Substitutions in a minibinder against a DUF3168 protein

The target was a DUF3168 domain-containing protein from Hyphomicrobiales.

Target sequence: MPLKLVVDAVEARLADGWAKCPVVGINLTGNTPKDGSPFVQVSYPVANNEQLTVGAPGQNVYRETGAFRILINWRRGKPIGPGLEWADELAALFRGREFGGIQTFAPGSPVIDDRNDEGNYFALSFAVPYQADILG

Starting binder sequence: SIRRYVRASWGRVYPDGGEVAYEVVLLRRTEDEEEWTYDPVDQHPTPEEAERSVRRFEALFRSHGWIVLPN

Here is the predicted structure of the unmutated complex.
Amino acid sequence: MPLKLVVDAVEARLADGWAKCPVVGINLTGNTPKDGSPFVQVSYPVANNEQLTVGAPGQNVYRETGAFRILINWRRGKPIGPGLEWADELAALFRGREFGGIQTFAPGSPVIDDRNDEGNYFALSFAVPYQADILG
Amino acid sequence: SIRRYVRASWGRVYPDGGEVAYEVVLLRRTEDEEEWTYDPVDQHPTPEEAERSVRRFEALFRSHGWIVLPN
């Protein structure tokens, strides 16, 4: 599980910078659109921690490194071009940024997840690497 | 209350004799210590990135009540 500051930073940036469809956060009960319109989710598949300094307990810098995934749920049977445009825009929102106490790096290329035809959506997702430093 | 001091700075290094990198270091001391603790914490390909890293560390320590010393 990531640091709370990481989740807070990512959710705030999405809330401020993305308005083209709903975003379903970790702490929000799902309000998946009933009309089949697209929506975005975020997941946090990996987080690792390392100590950067050698000193007294409670006085060291620790670095969390990890990635979060932006998942674009796109309607099956609709042209993919606009979905790829959204992926480009969302990647640009997070590419090489500093915000909310974190840094983000180069997003990965989008992956189309077409497993099991779960309803009328398929997923287009990419990972965004990040780091966050804390004292502790 | 013991006061705690930190200085964040960067300098040029040549890892493995290769191309220049810009290494960020932290020097830390409490008021009752005679010696500074030295920790390299980052390397960057440009001085501009190293300077931003220095500023991030300064902000981090300042937010925890450390006295940030100038370079």

All structures and effects described here were computed, and none was confirmed by experiment.

The first mutant changed the starting binder, the initial baseline, from R to K at position 28 and L to F at position 60. Strand residue R28 had rested on target T53 and hydrogen-bonded to the Q59 backbone, while helical L60 lay against target D133, I134 and L135. Set against the baseline, its predicted binding was far inferior. No reliable binding arrangement emerged, so neither substitution could be singled out.

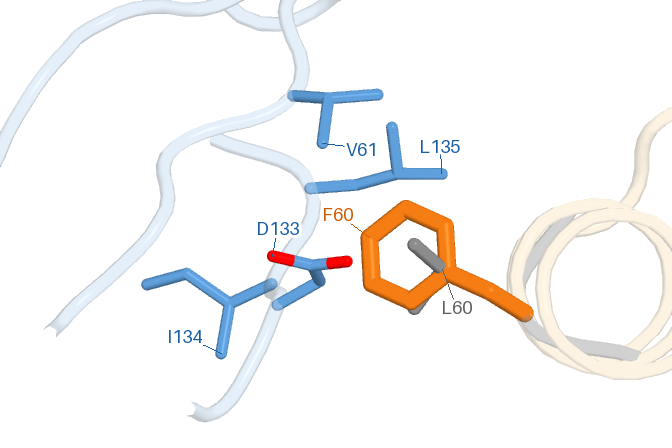
L to F at position 60, overlaid on the baseline pose, with the old side chain gray, the new one orange, and target V61, D133, I134 and L135 blue. These views use one predicted model apiece and draw its polar contacts as dashes; the text counts only contacts that most of the models share.

The second mutant carried R to Y at position 4, which had grazed target Q59, and E to R at position 23, which had no lasting target contact. Predicted target engagement was comparable to the baseline. Y4 settled against target Q59 without evident benefit, R23 made no stable contact, and neither was kept.

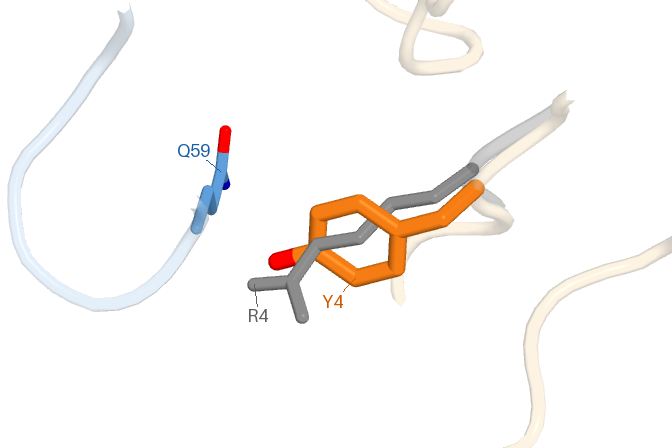
R to Y at position 4, beside target Q59.

The third mutant combined R to N at position 28, D to E at 39, D to N at 42 and F to Y at 61. Like R28, binder D39 had touched target T53, and it also hydrogen-bonded to the V54 backbone. D42 had formed a salt bridge with target R63, and F61 had covered target V61 and L135. These substitutions were predicted to weaken binding greatly. The binder could not be placed reliably, perhaps because its polar contacts depended on side-chain length and charge.

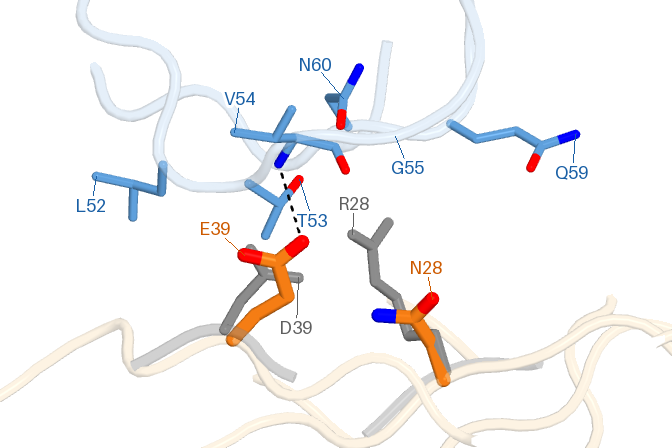
D to E at position 39 and R to N at 28, near target T53, V54 and Q59.

The fourth mutant introduced L to W at position 60 and F to W at 61, helix neighbors that had both contacted target L135. Following these substitutions, the modelled complex showed severely impaired binding. Its geometry was uncertain, but two bulky indole rings may have been too much for this patch.

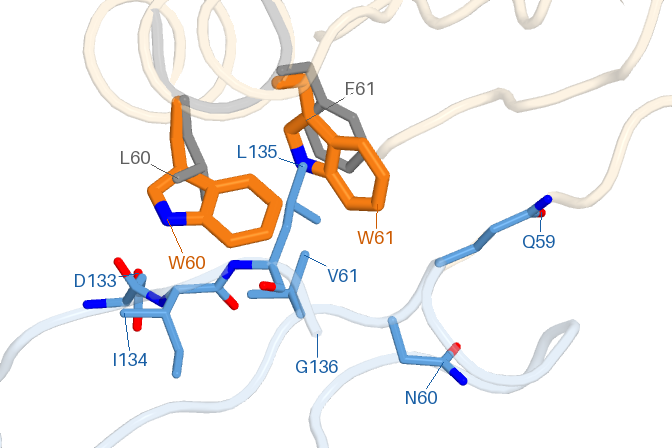
L to W at position 60 and F to W at 61, overlaid on the baseline pose near target V61, I134 and L135.

The fifth mutant joined R to Y at position 4, beside target Q59, with S to Q at helix positions 53 and 63, neither previously in steady contact. Its predicted binding proved superior, and it became the baseline. Y4 lay against target Q59, Q63 remained free, and Q53 brushed target R63, Q103, Q131 and D133. Since Y4 had brought no evident gain earlier, the longer reach of Q53 toward this polar patch was a plausible explanation, though it was not tested alone.

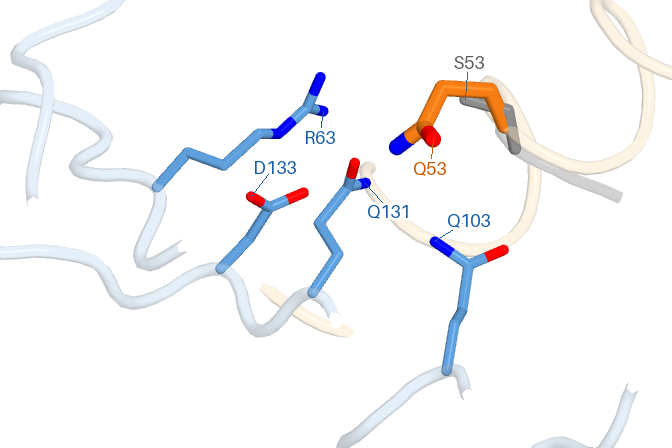
S to Q at position 53, with target R63, Q103, Q131 and D133.

The sixth mutant carried R to V at position 28, D to R at 39 and F to D at 57. The first two positions had supplied hydrogen bonds to the target backbone, and helical F57 had leaned on target V61. Computed engagement fell sharply relative to the baseline. No dependable pose was found, and placing a charge against valine may have contributed.

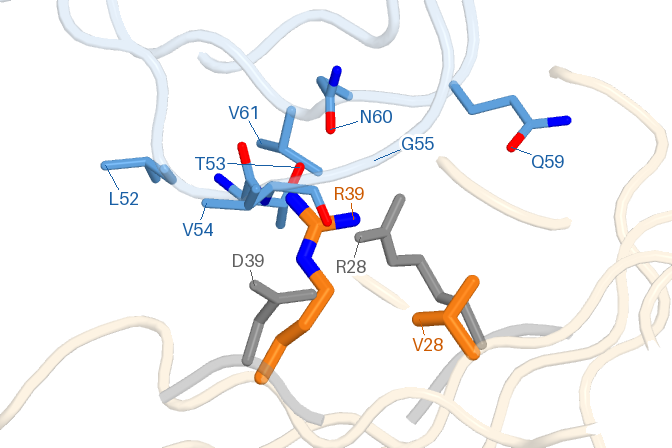
R to V at position 28 and D to R at 39, overlaid on the baseline pose near target T53, V54 and Q59.

The seventh mutant changed D to S at positions 39 and 42, P to S at 40 and F to E at 57. The three strand residues had met target L52, T53, V54 and R63, with P40 touching only lightly, while F57 met target V61. Together the substitutions were predicted to weaken binding greatly. The complex was unresolved, possibly because both a salt bridge and a nonpolar contact had been removed.

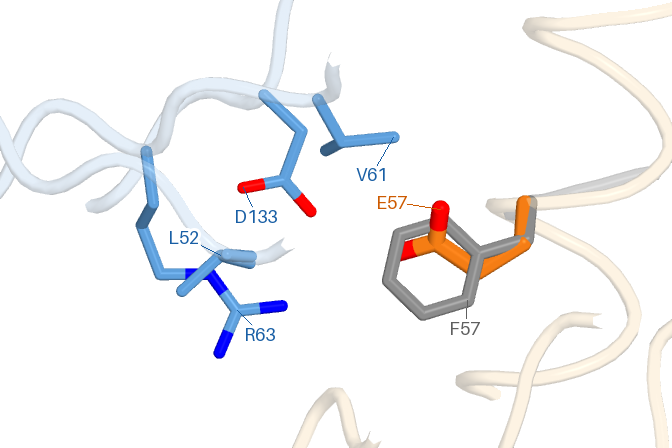
F to E at position 57, overlaid on the baseline pose near target L52, V61, R63 and D133.

The eighth mutant combined L to F at position 26, R to E at 28, R to V at 56 and F to Y at 57. L26 had skimmed target T53 and V61, the respective partners of binder R28 and F57. Helical R56 had made a salt bridge with target E98 and a hydrogen bond with Q103. Following these substitutions, predicted binding was severely impaired. No trustworthy structure resulted, although valine could not have supplied either polar interaction of R56.

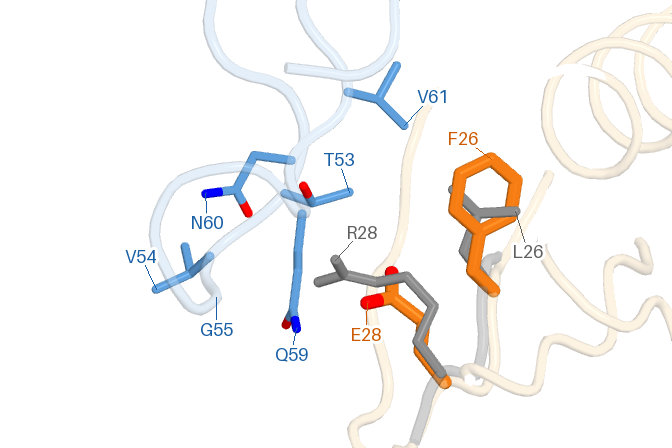
R to E at position 28 and L to F at 26, overlaid on the baseline pose near target T53, Q59 and V61.

The ninth mutant carried R to V at position 28, D to E at 39, R to Q at 56 and L to Y at 60. The strand pair had shared target T53, R56 had engaged target E98 and Q103, and L60 had rested on target D133 and I134. Against the baseline, computed binding was far inferior. The binder found no convincing placement, perhaps because its sheet and helix contacts were disturbed together.

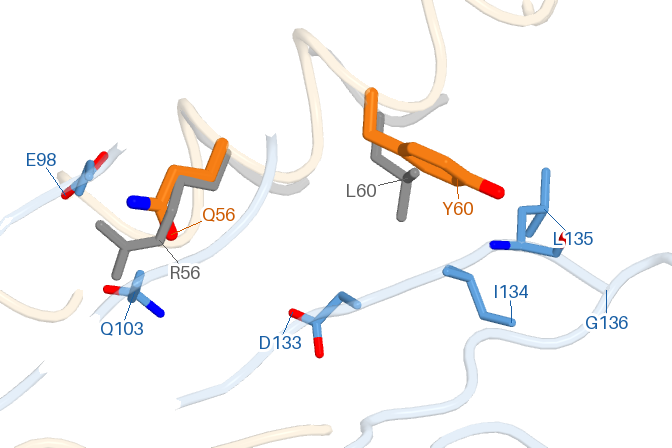
L to Y at position 60 and R to Q at 56, overlaid on the baseline pose near target E98, Q103, D133 and I134.

The tenth mutant introduced L to P at position 26, D to Y at 39, Q to M at 53 and F to W at 57. L26, D39 and F57 had faced the target's T53, V54 and V61, while Q53 brushed its polar patch. Predicted engagement was greatly reduced. No contacts could be assigned with confidence, but proline lacks a backbone amide hydrogen and may have disrupted the binder's sheet.

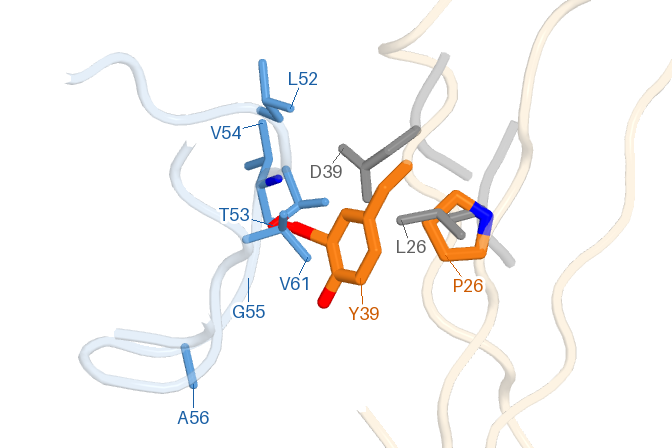
D to Y at position 39 and L to P at 26, near target T53, V54 and V61.

The eleventh mutant changed V to A at position 41, a strand site resting on target L52, and Q to S at 53, beside the polar patch. The pair was predicted to weaken binding. A41 only grazed target L52 and T53, and S53 made no lasting contact. Binder R28 traded packing against target T53 for hydrogen bonds to T53 and N60, and binder T37 met target G55. These adjustments apparently did not compensate for the two shorter side chains.

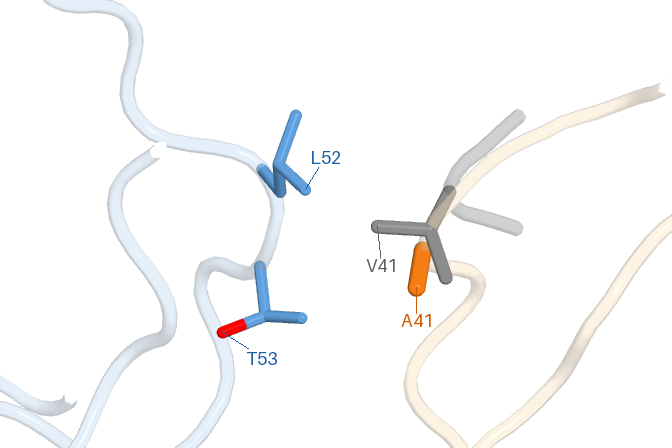
V to A at position 41, with target L52 and T53.

The twelfth mutant combined L to H at position 26, R to S at 28, R to T at 56 and F to E at 57. Between them, the old residues had contacted target T53, Q59, V61, E98 and Q103. Following these substitutions, the modelled complex showed much poorer binding. It had no well-defined arrangement, plausibly reflecting the combined loss of nonpolar surface and long hydrogen-bonding side chains.

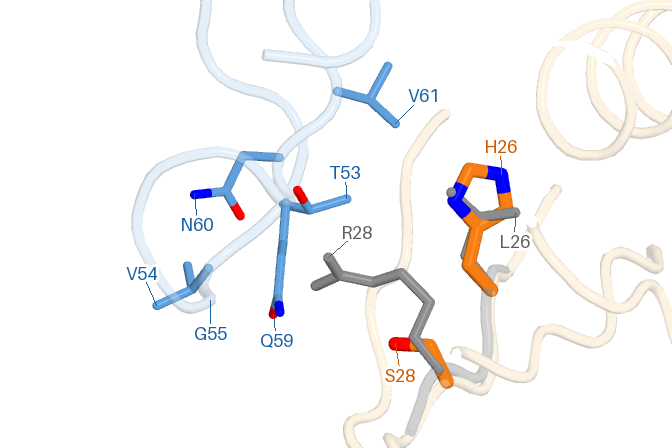
R to S at position 28 and L to H at 26, overlaid on the baseline pose near target T53, Q59 and V61.

The thirteenth mutant carried R to M at position 28 and D to N at 39. Both old residues had touched target T53, and they had hydrogen-bonded to the target backbone at Q59 and V54, respectively. Its predicted binding was superior to the baseline, which it replaced. Both new residues still lay against T53, and N39 preserved the V54 bond, whereas the Q59 bond disappeared. Neutral side chains may have suited this uncharged target loop because they cost less to remove from water, but the two contributions were not separated.

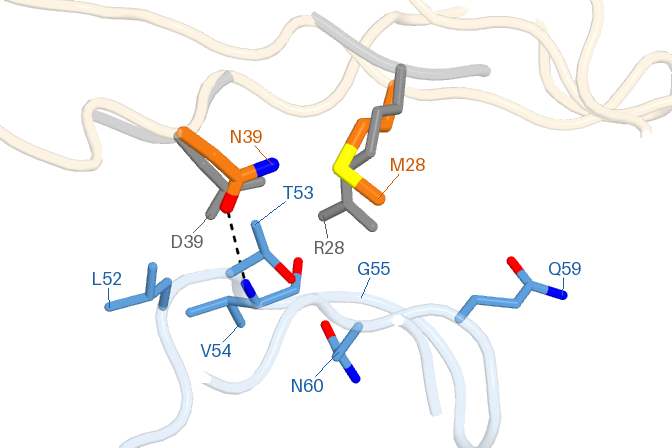
R to M at position 28 and D to N at 39, near target T53, V54 and Q59.

The fourteenth mutant introduced V to A at position 41, L to I at 60, F to M at 61 and H to F at 64. Binder V41 had contacted target L52, and the three helix residues had covered target V61 and D133 through L135. Computed engagement was greatly reduced. A41 scarcely reached target L52, I60 lost target I134 and M61 lost target V61, while F64 retained target L135. Thinner packing probably outweighed the contacts that binder F57 gained with target L52 and V61.

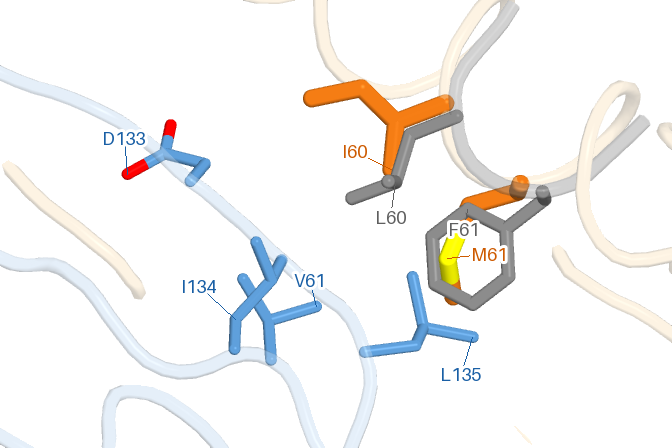
L to I at position 60 and F to M at 61, with target V61, D133, I134 and L135.

The fifteenth mutant changed Y to R at position 4, A to V at 21, T to D at 30 and N to D at 39. Y4 had met target Q59, N39 had met target T53 and V54, and the others had no regular partners. These substitutions were predicted to weaken binding. R4 and D39 kept the same partners, so the contacts did not explain the decline, although it was consistent with a preference for a neutral residue at 39.

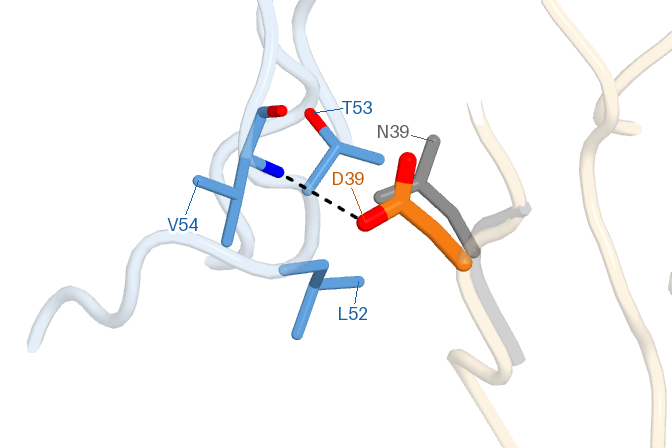
N to D at position 39, with target L52, T53 and V54.

The sixteenth mutant combined Y to R at position 4, M to K at 28, Q to S at 63 and H to N at 64. Y4, M28 and H64 had rested on target Q59, T53 and L135, respectively, while Q63 was free. Following these substitutions, predicted binding was severely impaired. No credible pose emerged, as with the earlier mutant containing K28, but lysine was never tested alone.

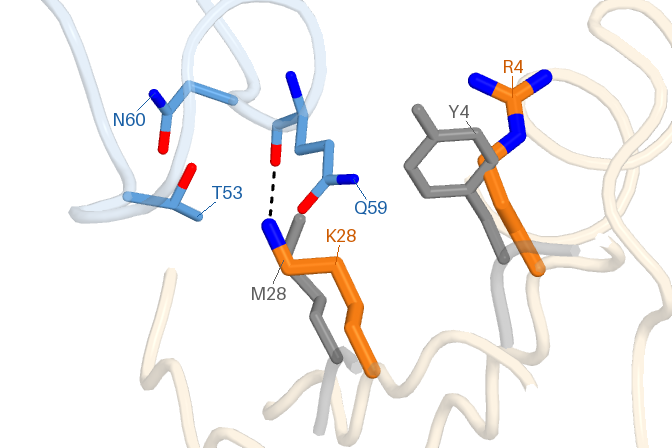
M to K at position 28 and Y to R at 4, near target T53, Q59 and N60.

The seventeenth mutant carried Y to S at position 4, V to M at 41, Q to T at 53 and W to Q at 66. The first three had met the target's Q59, L52 and polar patch, respectively, and loop residue W66 had spanned target Q59 and L135. Set against the baseline, its predicted binding was inferior. S4 retained target Q59 and M41 added target T53 and V61, but T53 of the binder made no steady contact and Q66 only brushed its partners. Binder F57 gained contact with target V61, while R56 stopped packing against target E98, paired with D133 and approached the like-charged R63. That repulsion and the lost aromatic surface may both have mattered.

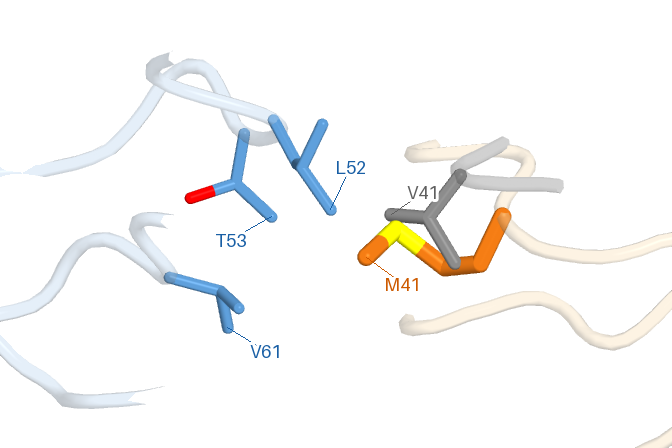
V to M at position 41, with target L52, T53 and V61.

The eighteenth mutant introduced W to Y at position 10, T to S at 30, W to F at 36 and H to F at 44. Position 36 lay in a loop and the others in strands, all without lasting target contact. Predicted engagement improved, and all four substitutions were kept. None of the new residues contacted the target steadily either, leaving the gain unexplained, though an effect on the binder's own fold was possible.

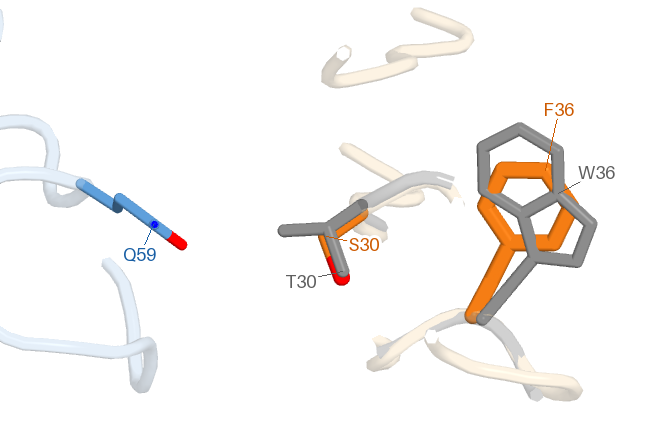
T to S at position 30 and W to F at 36, with target Q59.

This mutant was the best design overall, with a confidently modelled interface and far better predicted binding than the start. It had accumulated Y4, Q53 and Q63, then M28 and N39, and finally Y10, S30, F36 and F44.

Final binder sequence: SIRYYVRASYGRVYPDGGEVAYEVVLLMRSEDEEEFTYNPVDQFPTPEEAERQVRRFEALFRQHGWIVLPN

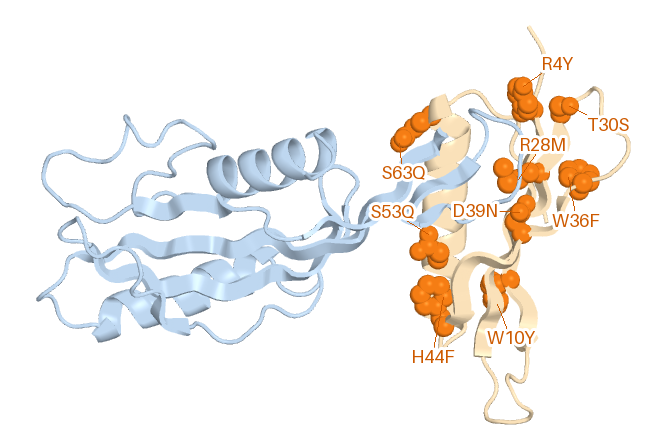
The final complex, with the target pale blue, the binder pale orange and side chains that differ from the start as orange spheres.

Against this target, the predictions favored a binder sheet with neutral side chains facing target L52 through V54: V41 against L52, M28 and N39 against T53, and a hydrogen bond from N39 to the V54 backbone. They retained charge where it had a partner, with binder D42 opposite target R63 and binder R56 opposite target E98 and Q103. On the helix, they favored L60, F61 and H64 over target V61 and D133 through L135, and possibly glutamine at 53. The aromatic rings of binder Y4 and W66 lay against target Q59, with W66 also reaching L135.

The predictions disfavored combinations that shortened binder position 41, put larger rings at 60 and 61, placed an acid at 57, or removed the charge at 42 or 56. Because every mutant carried several substitutions, these preferences applied more firmly to the combinations than to any single residue.